Designing a minibinder against a Leptospira Mrr N-terminal domain protein

The binder covers a broad, mostly helical surface of the Mrr N-terminal domain protein from Leptospira interrogans, where aromatic and aliphatic patches lie among charged side chains. All structures and binding effects described here are computed, and none is measured.

Target sequence: MSIPDFQSAMLPILKILNEKRESSTSTIRDGVAIVFKTTEQERRELLPSGKTRIFDNRVAWSITYLKMAGLIQSPKRSFYSITNEGSQFLKTNPERIDNNVLQQFESFQEKKFKTNMLQGDSLGVNEYIQTPDEMMETGYSKIRKDLAEELLNKIKSCNPYFFESIVLDLLIKLGYGGSDEKIKSNKEIK

Starting binder, 66 residues: QLSESVRESALEYFPFLLHQYLKLLKKSENGGGITIEDIAKQMANEMEAFLEVKMELEEDEEEESQ

Modelled complex:
Amino acid sequence: MSIPDFQSAMLPILKILNEKRESSTSTIRDGVAIVFKTTEQERRELLPSGKTRIFDNRVAWSITYLKMAGLIQSPKRSFYSITNEGSQFLKTNPERIDNNVLQQFESFQEKKFKTNMLQGDSLGVNEYIQTPDEMMETGYSKIRKDLAEELLNKIKSCNPYFFESIVLDLLIKLGYGGSDEKIKSNKEIK
Amino acid sequence: QLSESVRESALEYFPFLLHQYLKLLKKSENGGGITIEDIAKQMANEMEAFLEVKMELEEDEEEESQ
């Protein structure tokens, strides 16, 4: 068996955490590798950029999605435990956890658009299997060029100040802005 | 506190996200009832999740790079 996709890893991760009270990310990765019989050589395979192991990336996103759904929690950095909701969900004896299953949880709905709007009808099937990193690295270079052209058209055709304020606000929330003085002088939105 | 590597990853991911949401706006005639505030909130949530993953992966690499 090759490296599991990040949705396929969700249920095993939840089961691992149901057996253990608190597990590190490293312990979770080892448990997933046992379940899928992922070899040590496969665990070393890298994304195209050469910066991140595919296996580690997929497990990290599986954990993050389970956390967004409220099925697990992080009591301290790099450690996770199952929540009451996660434990109750396992009692229903699910065959699989995927993004469609996660849509039933209110916490997940609050953090993600309804998948129908983003995924479209038939367009997004393989995109649900890939992590965000994989989507960026495996074939979206055309997107960067299209993005630049689209942003220029938007700026020229509507209020560029409004769009710029949204981008700036997002960067501030991500901690990128650095300087409080620059942030305040550009916008009063907080 | 974000490292240079995590910051660079976020700068790479943000235009990708923006492009995805601009496609959503174009798919609907006038955004399909989706406001720019809705988009900004969703993008912030996705950037937060992305940063969490990157910080987690960077921490594991530091442990193994001994």

The binder's helix 1 lies against target residues including M136, L147 and L151. Its helix 2 crosses the target's W61 and forms salt bridges with K67, R77 and D133, among others. Each round mutates the running best, initially this starting binder, and is compared with it.

Round 1. Y13->F and F16->Y, both in helix 1, leave predicted affinity about the same. Without its hydroxyl, the ring at 13 still rests on the target's P132 and M136. The ring at 16 keeps target M136 but loses M135 and Y140 as the pose shifts, at no evident net cost. The pair is not kept.

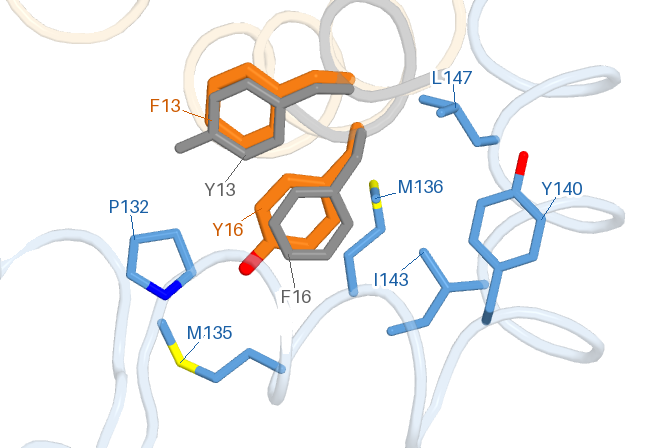
Y13->F and F16->Y near target P132, M135, M136 and Y140, with old side chains gray, new ones orange and target residues blue. The close-ups each come from a single predicted structure, whose polar contacts are dashed; the text counts only contacts that most of the models share.

Round 2. With L22->Y and L25->D in helix 1, computed binding holds roughly steady. L22 only grazes the target, whereas tyrosine settles against target L151. Aspartate at 25 comes near the target's L151 and K154 but forms no salt bridge. The binder shifts, trading contacts elsewhere, and the starting design stays.

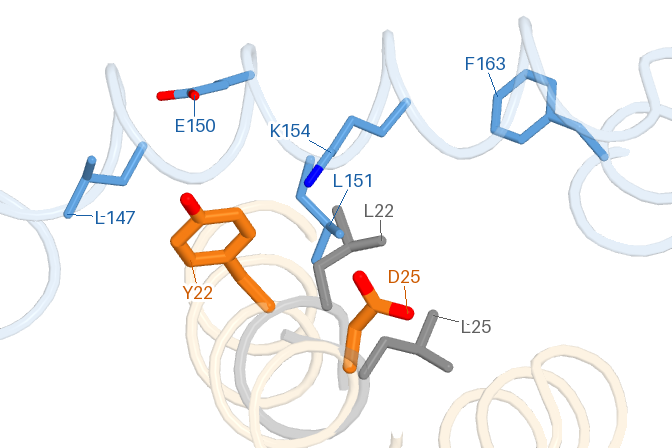
L22->Y and L25->D beside target L147, L151 and K154.

Round 3. L22->S and K54->L give a predicted loss. Serine contacts target L151, but leucine in helix 2 cannot replace the lysine's salt bridge to target D133. The pose moves, and the binder's L18 loses its own contact with L151. Placing a hydrocarbon beside an acid is a plausible cost, though the mutations are not tested separately. Both are dropped.

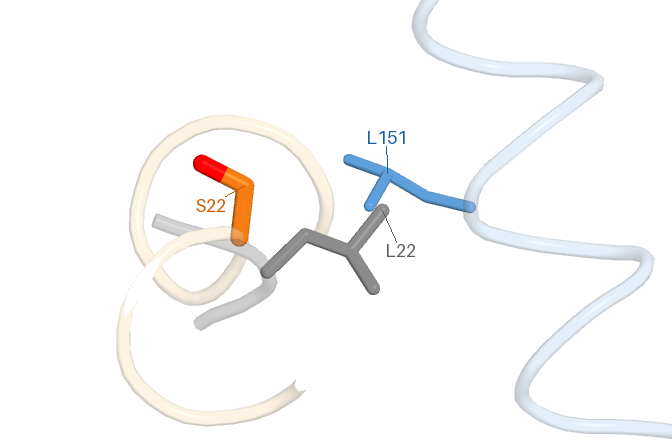
L22->S near target L151, with the old binder laid onto the new pose.

Round 4. L22->G and L25->Y increase predicted affinity. Glycine, like the leucine before it, makes only glancing contact. L25 has no stable partner, but in the shifted pose tyrosine lies against the target's L151 and K154. A broad ring can cover both a leucine and the hydrocarbon stem of a lysine, which may explain the gain, and glycine may leave it room. This design becomes the running best.

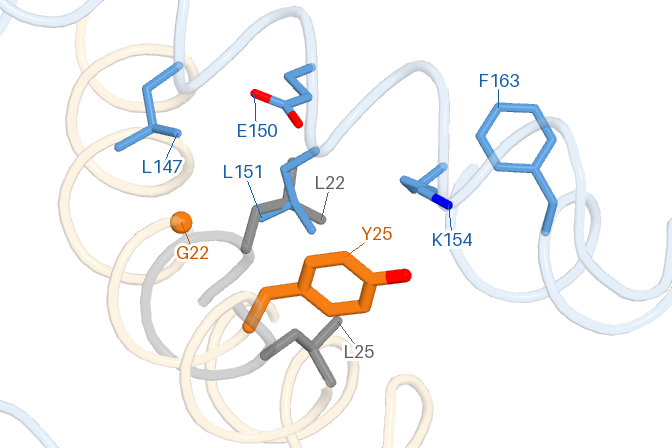
L22->G and L25->Y facing target L147, L151 and K154.

Round 5. After E52->Q and K54->N in helix 2, computed binding goes down. Glutamine gives up the salt bridge to target K67, and asparagine reduces the one with target D133 to a hydrogen bond. Binder V53 also loses target A60, and binder E56 loses target T25. Removing two complementary charges together is a likely cause, and neither mutation is kept.

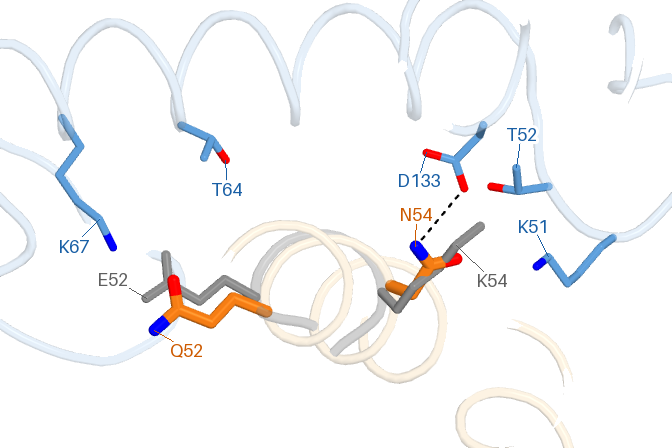
E52->Q and K54->N near target K67 and D133.

Round 6. D38->I and N45->E, in helix 2, are expected to reduce affinity. Before and after, position 38 just brushes target F113, and position 45 does the same with target E110 and K111. The pose shifts and binder L24 loses target L118, but the mutated residues' own contacts do not explain the result. The running best stands.

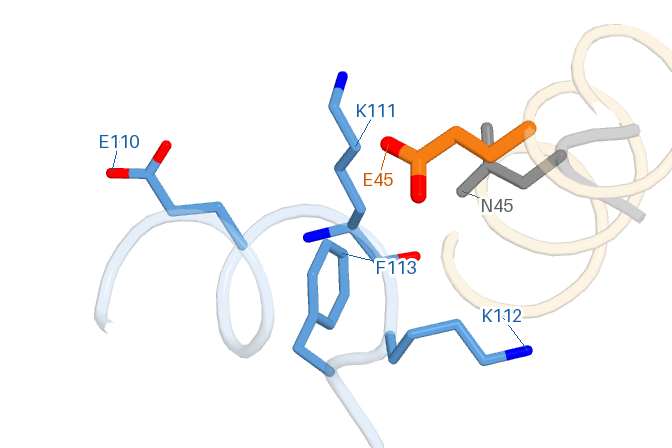
N45->E beside target E110, K111, K112 and F113.

Round 7. K54->N and E56->R produce little predicted change. Asparagine again hydrogen-bonds to target D133 in place of the salt bridge. Arginine leaves the target's T25 and S78 and instead hydrogen-bonds to T64, Y80 and the backbone of A60. Either these bonds offset a loss at 54 or that loss is small. The pair is set aside.

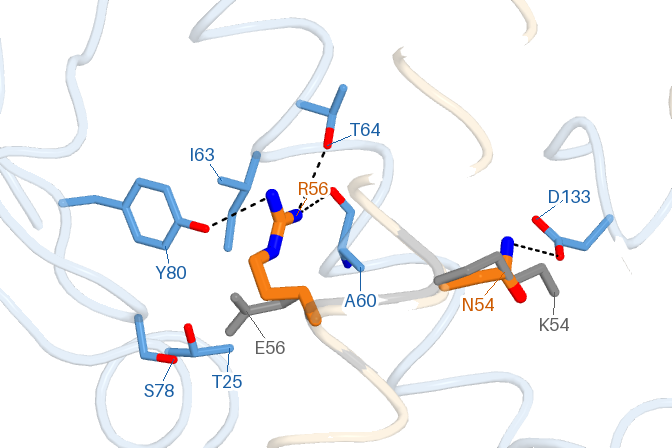
K54->N and E56->R with target T25, A60, T64, Y80 and D133.

Round 8. Predicted affinity decreases with H19->P and E37->K. Proline keeps the histidine's contact with target R144 and adds I143, while lysine lies against target F162 as glutamate does. The contacts offer no explanation, but proline lacks a backbone amide hydrogen and may strain helix 1. Neither mutation carries forward.

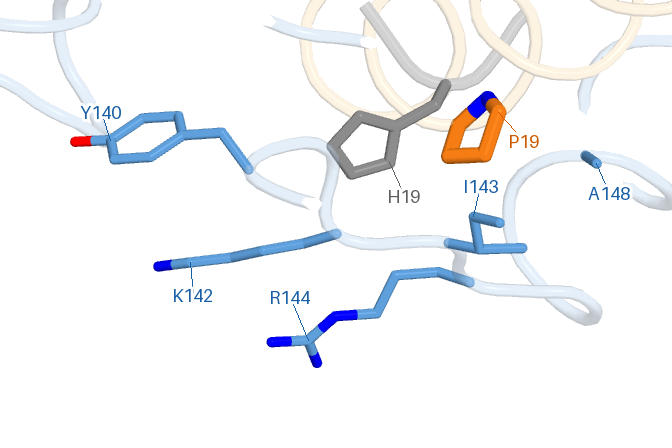
H19->P next to target I143 and R144.

Round 9. E37->Y and E64->D, near opposite ends of helix 2, bring a predicted loss. As the pose shifts, position 37 moves from target F162 to L168. The shorter acid at 64 loses the salt bridge to target R53, although it also escapes the like charge of target D56. Either mutation could be responsible, and both are discarded.

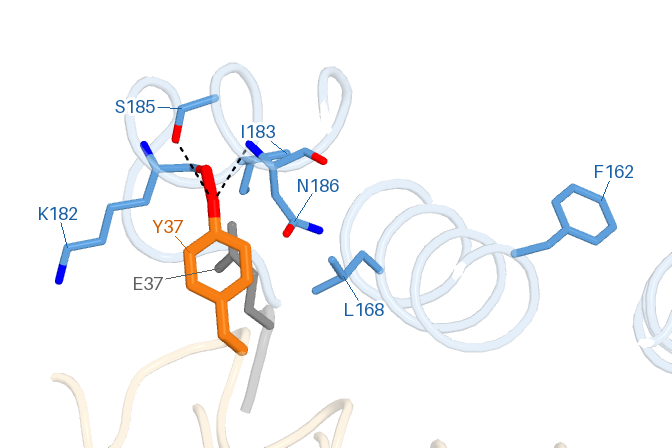
E37->Y with target F162 and L168.

Round 10. With H19->G and K27->R in helix 1, computed binding goes up. Glycine retains only a slight touch on target R144, while arginine rests against target G120, which lysine hardly reaches. Binder K23 gains target L147, and binder F16 loses target Y140. Removing the histidine may let the helix settle differently, without the backbone constraint of proline, but the credit belongs to the pair. Both enter the running best.

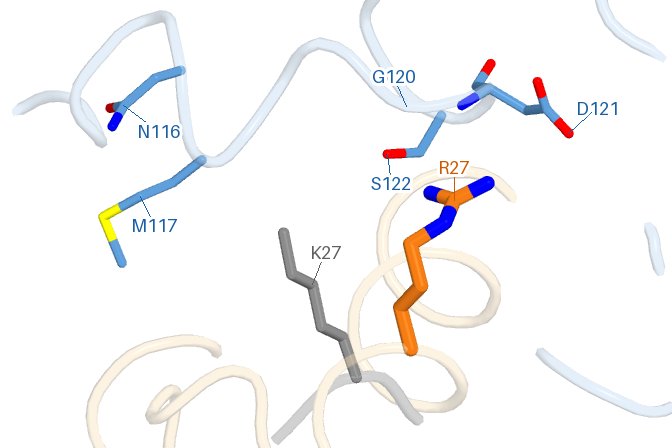
K27->R near target M117, G120 and D121.

Round 11. L18->K and L57->I lower predicted affinity. L18 sits against the target's A148, L151 and L152, and lysine holds none of them. Binder K23 and Y25 also lose their nearby contacts as the pose shifts. Isoleucine at 57 keeps target A60 and exchanges D56 for T52 and N57. A charge facing a nonpolar patch seems the likelier problem, and the pair is dropped.

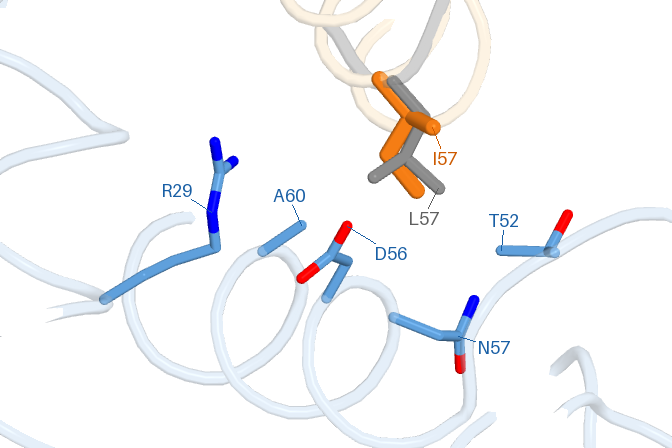
L57->I among target T52, D56, N57 and A60.

Round 12. E56->M and E59->A, in helix 2, are expected to enhance affinity. Methionine gives up hydrogen bonds to the target's T25 and S78 and fits against T25, A60 and I63. Alanine still touches target R77, without the glutamate's salt bridge or its hydrogen bond to S78. Covering nonpolar surface may be worth more here than exposed polar bonds, which fits the lack of a predicted gain when position 56 carries arginine. The running best takes both mutations.

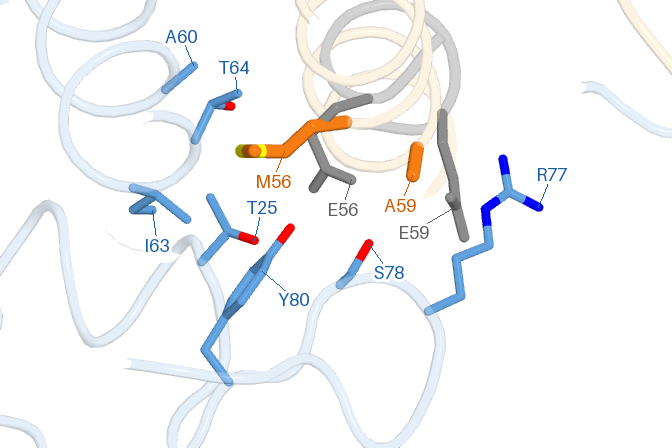
E56->M and E59->A with target T25, A60, I63, R77 and S78.

Round 13. Computed binding goes down with F50->I and A59->V in helix 2. Phenylalanine spans the target's W61 and M136, whereas isoleucine reaches only W61. Valine touches target R77 just as alanine does. New hydrogen bonds elsewhere apparently fail to compensate for the smaller side chain at 50, and both new residues are beta-branched, which suits helices less well. Neither is kept.

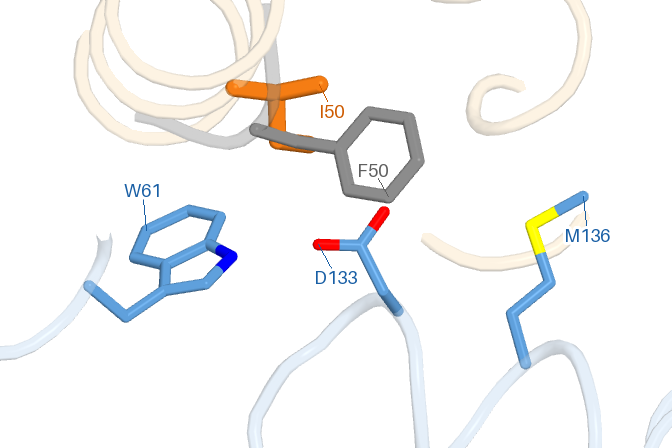
F50->I between target W61 and M136.

Round 14. R7->Q and K26->E, in helix 1, make no clear difference to predicted affinity. Position 7 stays peripheral, brushing target L174 instead of Y176. Reversing the charge at 26 removes a salt bridge to target E150, but binder E29 is also no longer close to that acid, and new nonpolar contacts form elsewhere. These effects may cancel. The running best is unchanged.

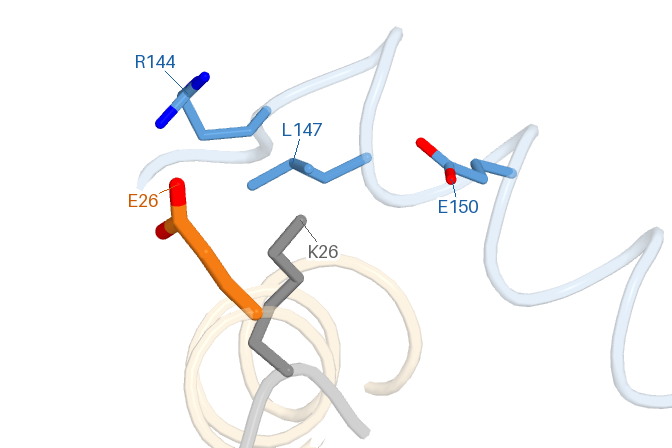
K26->E near target R144, L147 and E150.

Round 15. R7->Q and D38->Q leave computed binding roughly level. Glutamine at 7 again skims target L174. At 38, glutamine reaches target F113 where aspartate has no lasting contact, while binder L51 loses target L170. The exchange brings no evident benefit and is not adopted.

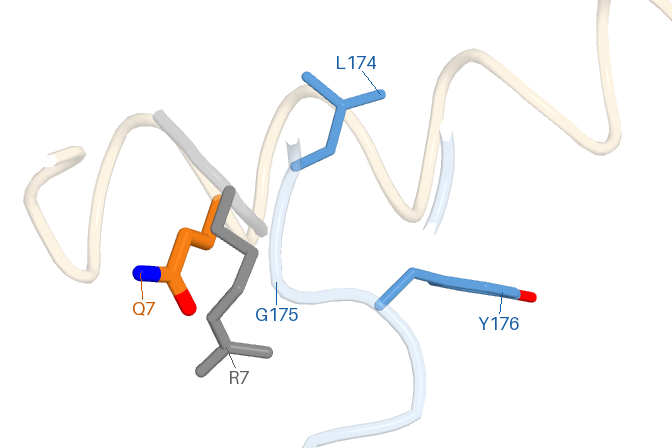
R7->Q beside target L174, G175 and Y176.

Round 16. Predicted affinity is essentially unchanged by R7->Q and A40->K. Position 7 now has no stable contact. Lysine at 40, in helix 2, keeps the alanine's contact with target F162 but not I166. The binder's E64 also loses its salt bridge to target R53, suggesting that this bridge is dispensable. The pair is not kept.

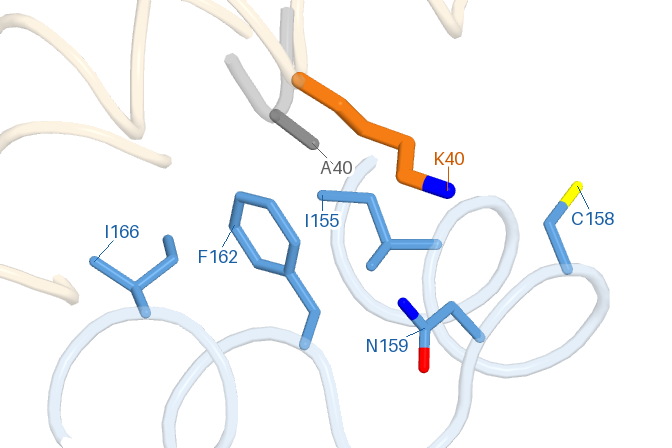
A40->K near target F162 and I166.

The best design overall comes from round 12 and carries H19->G, L22->G, L25->Y, K27->R, E56->M and E59->A. Its predicted gain over the start is large, and its interface is modelled with confidence.

Final binder: QLSESVRESALEYFPFLLGQYGKLYKRSENGGGITIEDIAKQMANEMEAFLEVKMMLEADEEEESQ

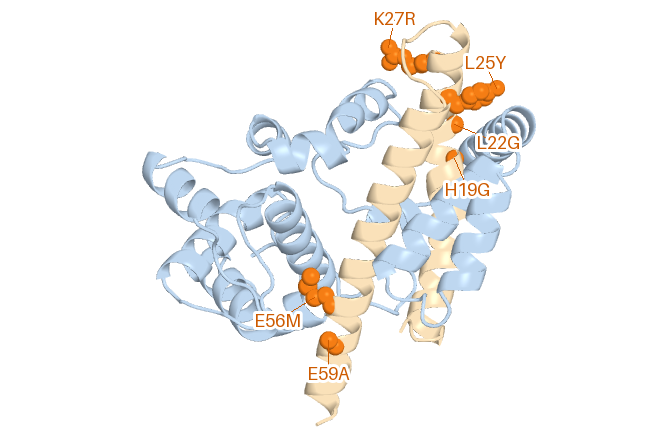
The final complex, with the target pale blue, the binder pale orange and side chains that differ from the start as orange spheres.

The predictions favor nonpolar coverage along both binder helices, although paired mutations make each position's share an inference. On helix 1, they favor leucine at 18 against target A148 and L151, and tyrosine at 25 over target L151 and K154. Glycine at 19 and 22 and arginine at 27 accompany predicted gains, while the rings at 13 and 16 cover target M136. On helix 2, they favor phenylalanine at 50 between target W61 and M136, methionine at 56 against target A60 and I63, and a small residue at 59.

Among the charges, the predictions favor retaining binder E52 opposite target K67 and, less clearly, binder K54 opposite target D133. The salt bridges from binder positions 26, 59 and 64 appear expendable, and position 7 tolerates glutamine. Changes to avoid, each part of a pair with a predicted loss, include a charge at 18, proline at 19, lysine or tyrosine at 37, a smaller side chain at 50, and neutralizing 52 and 54 together.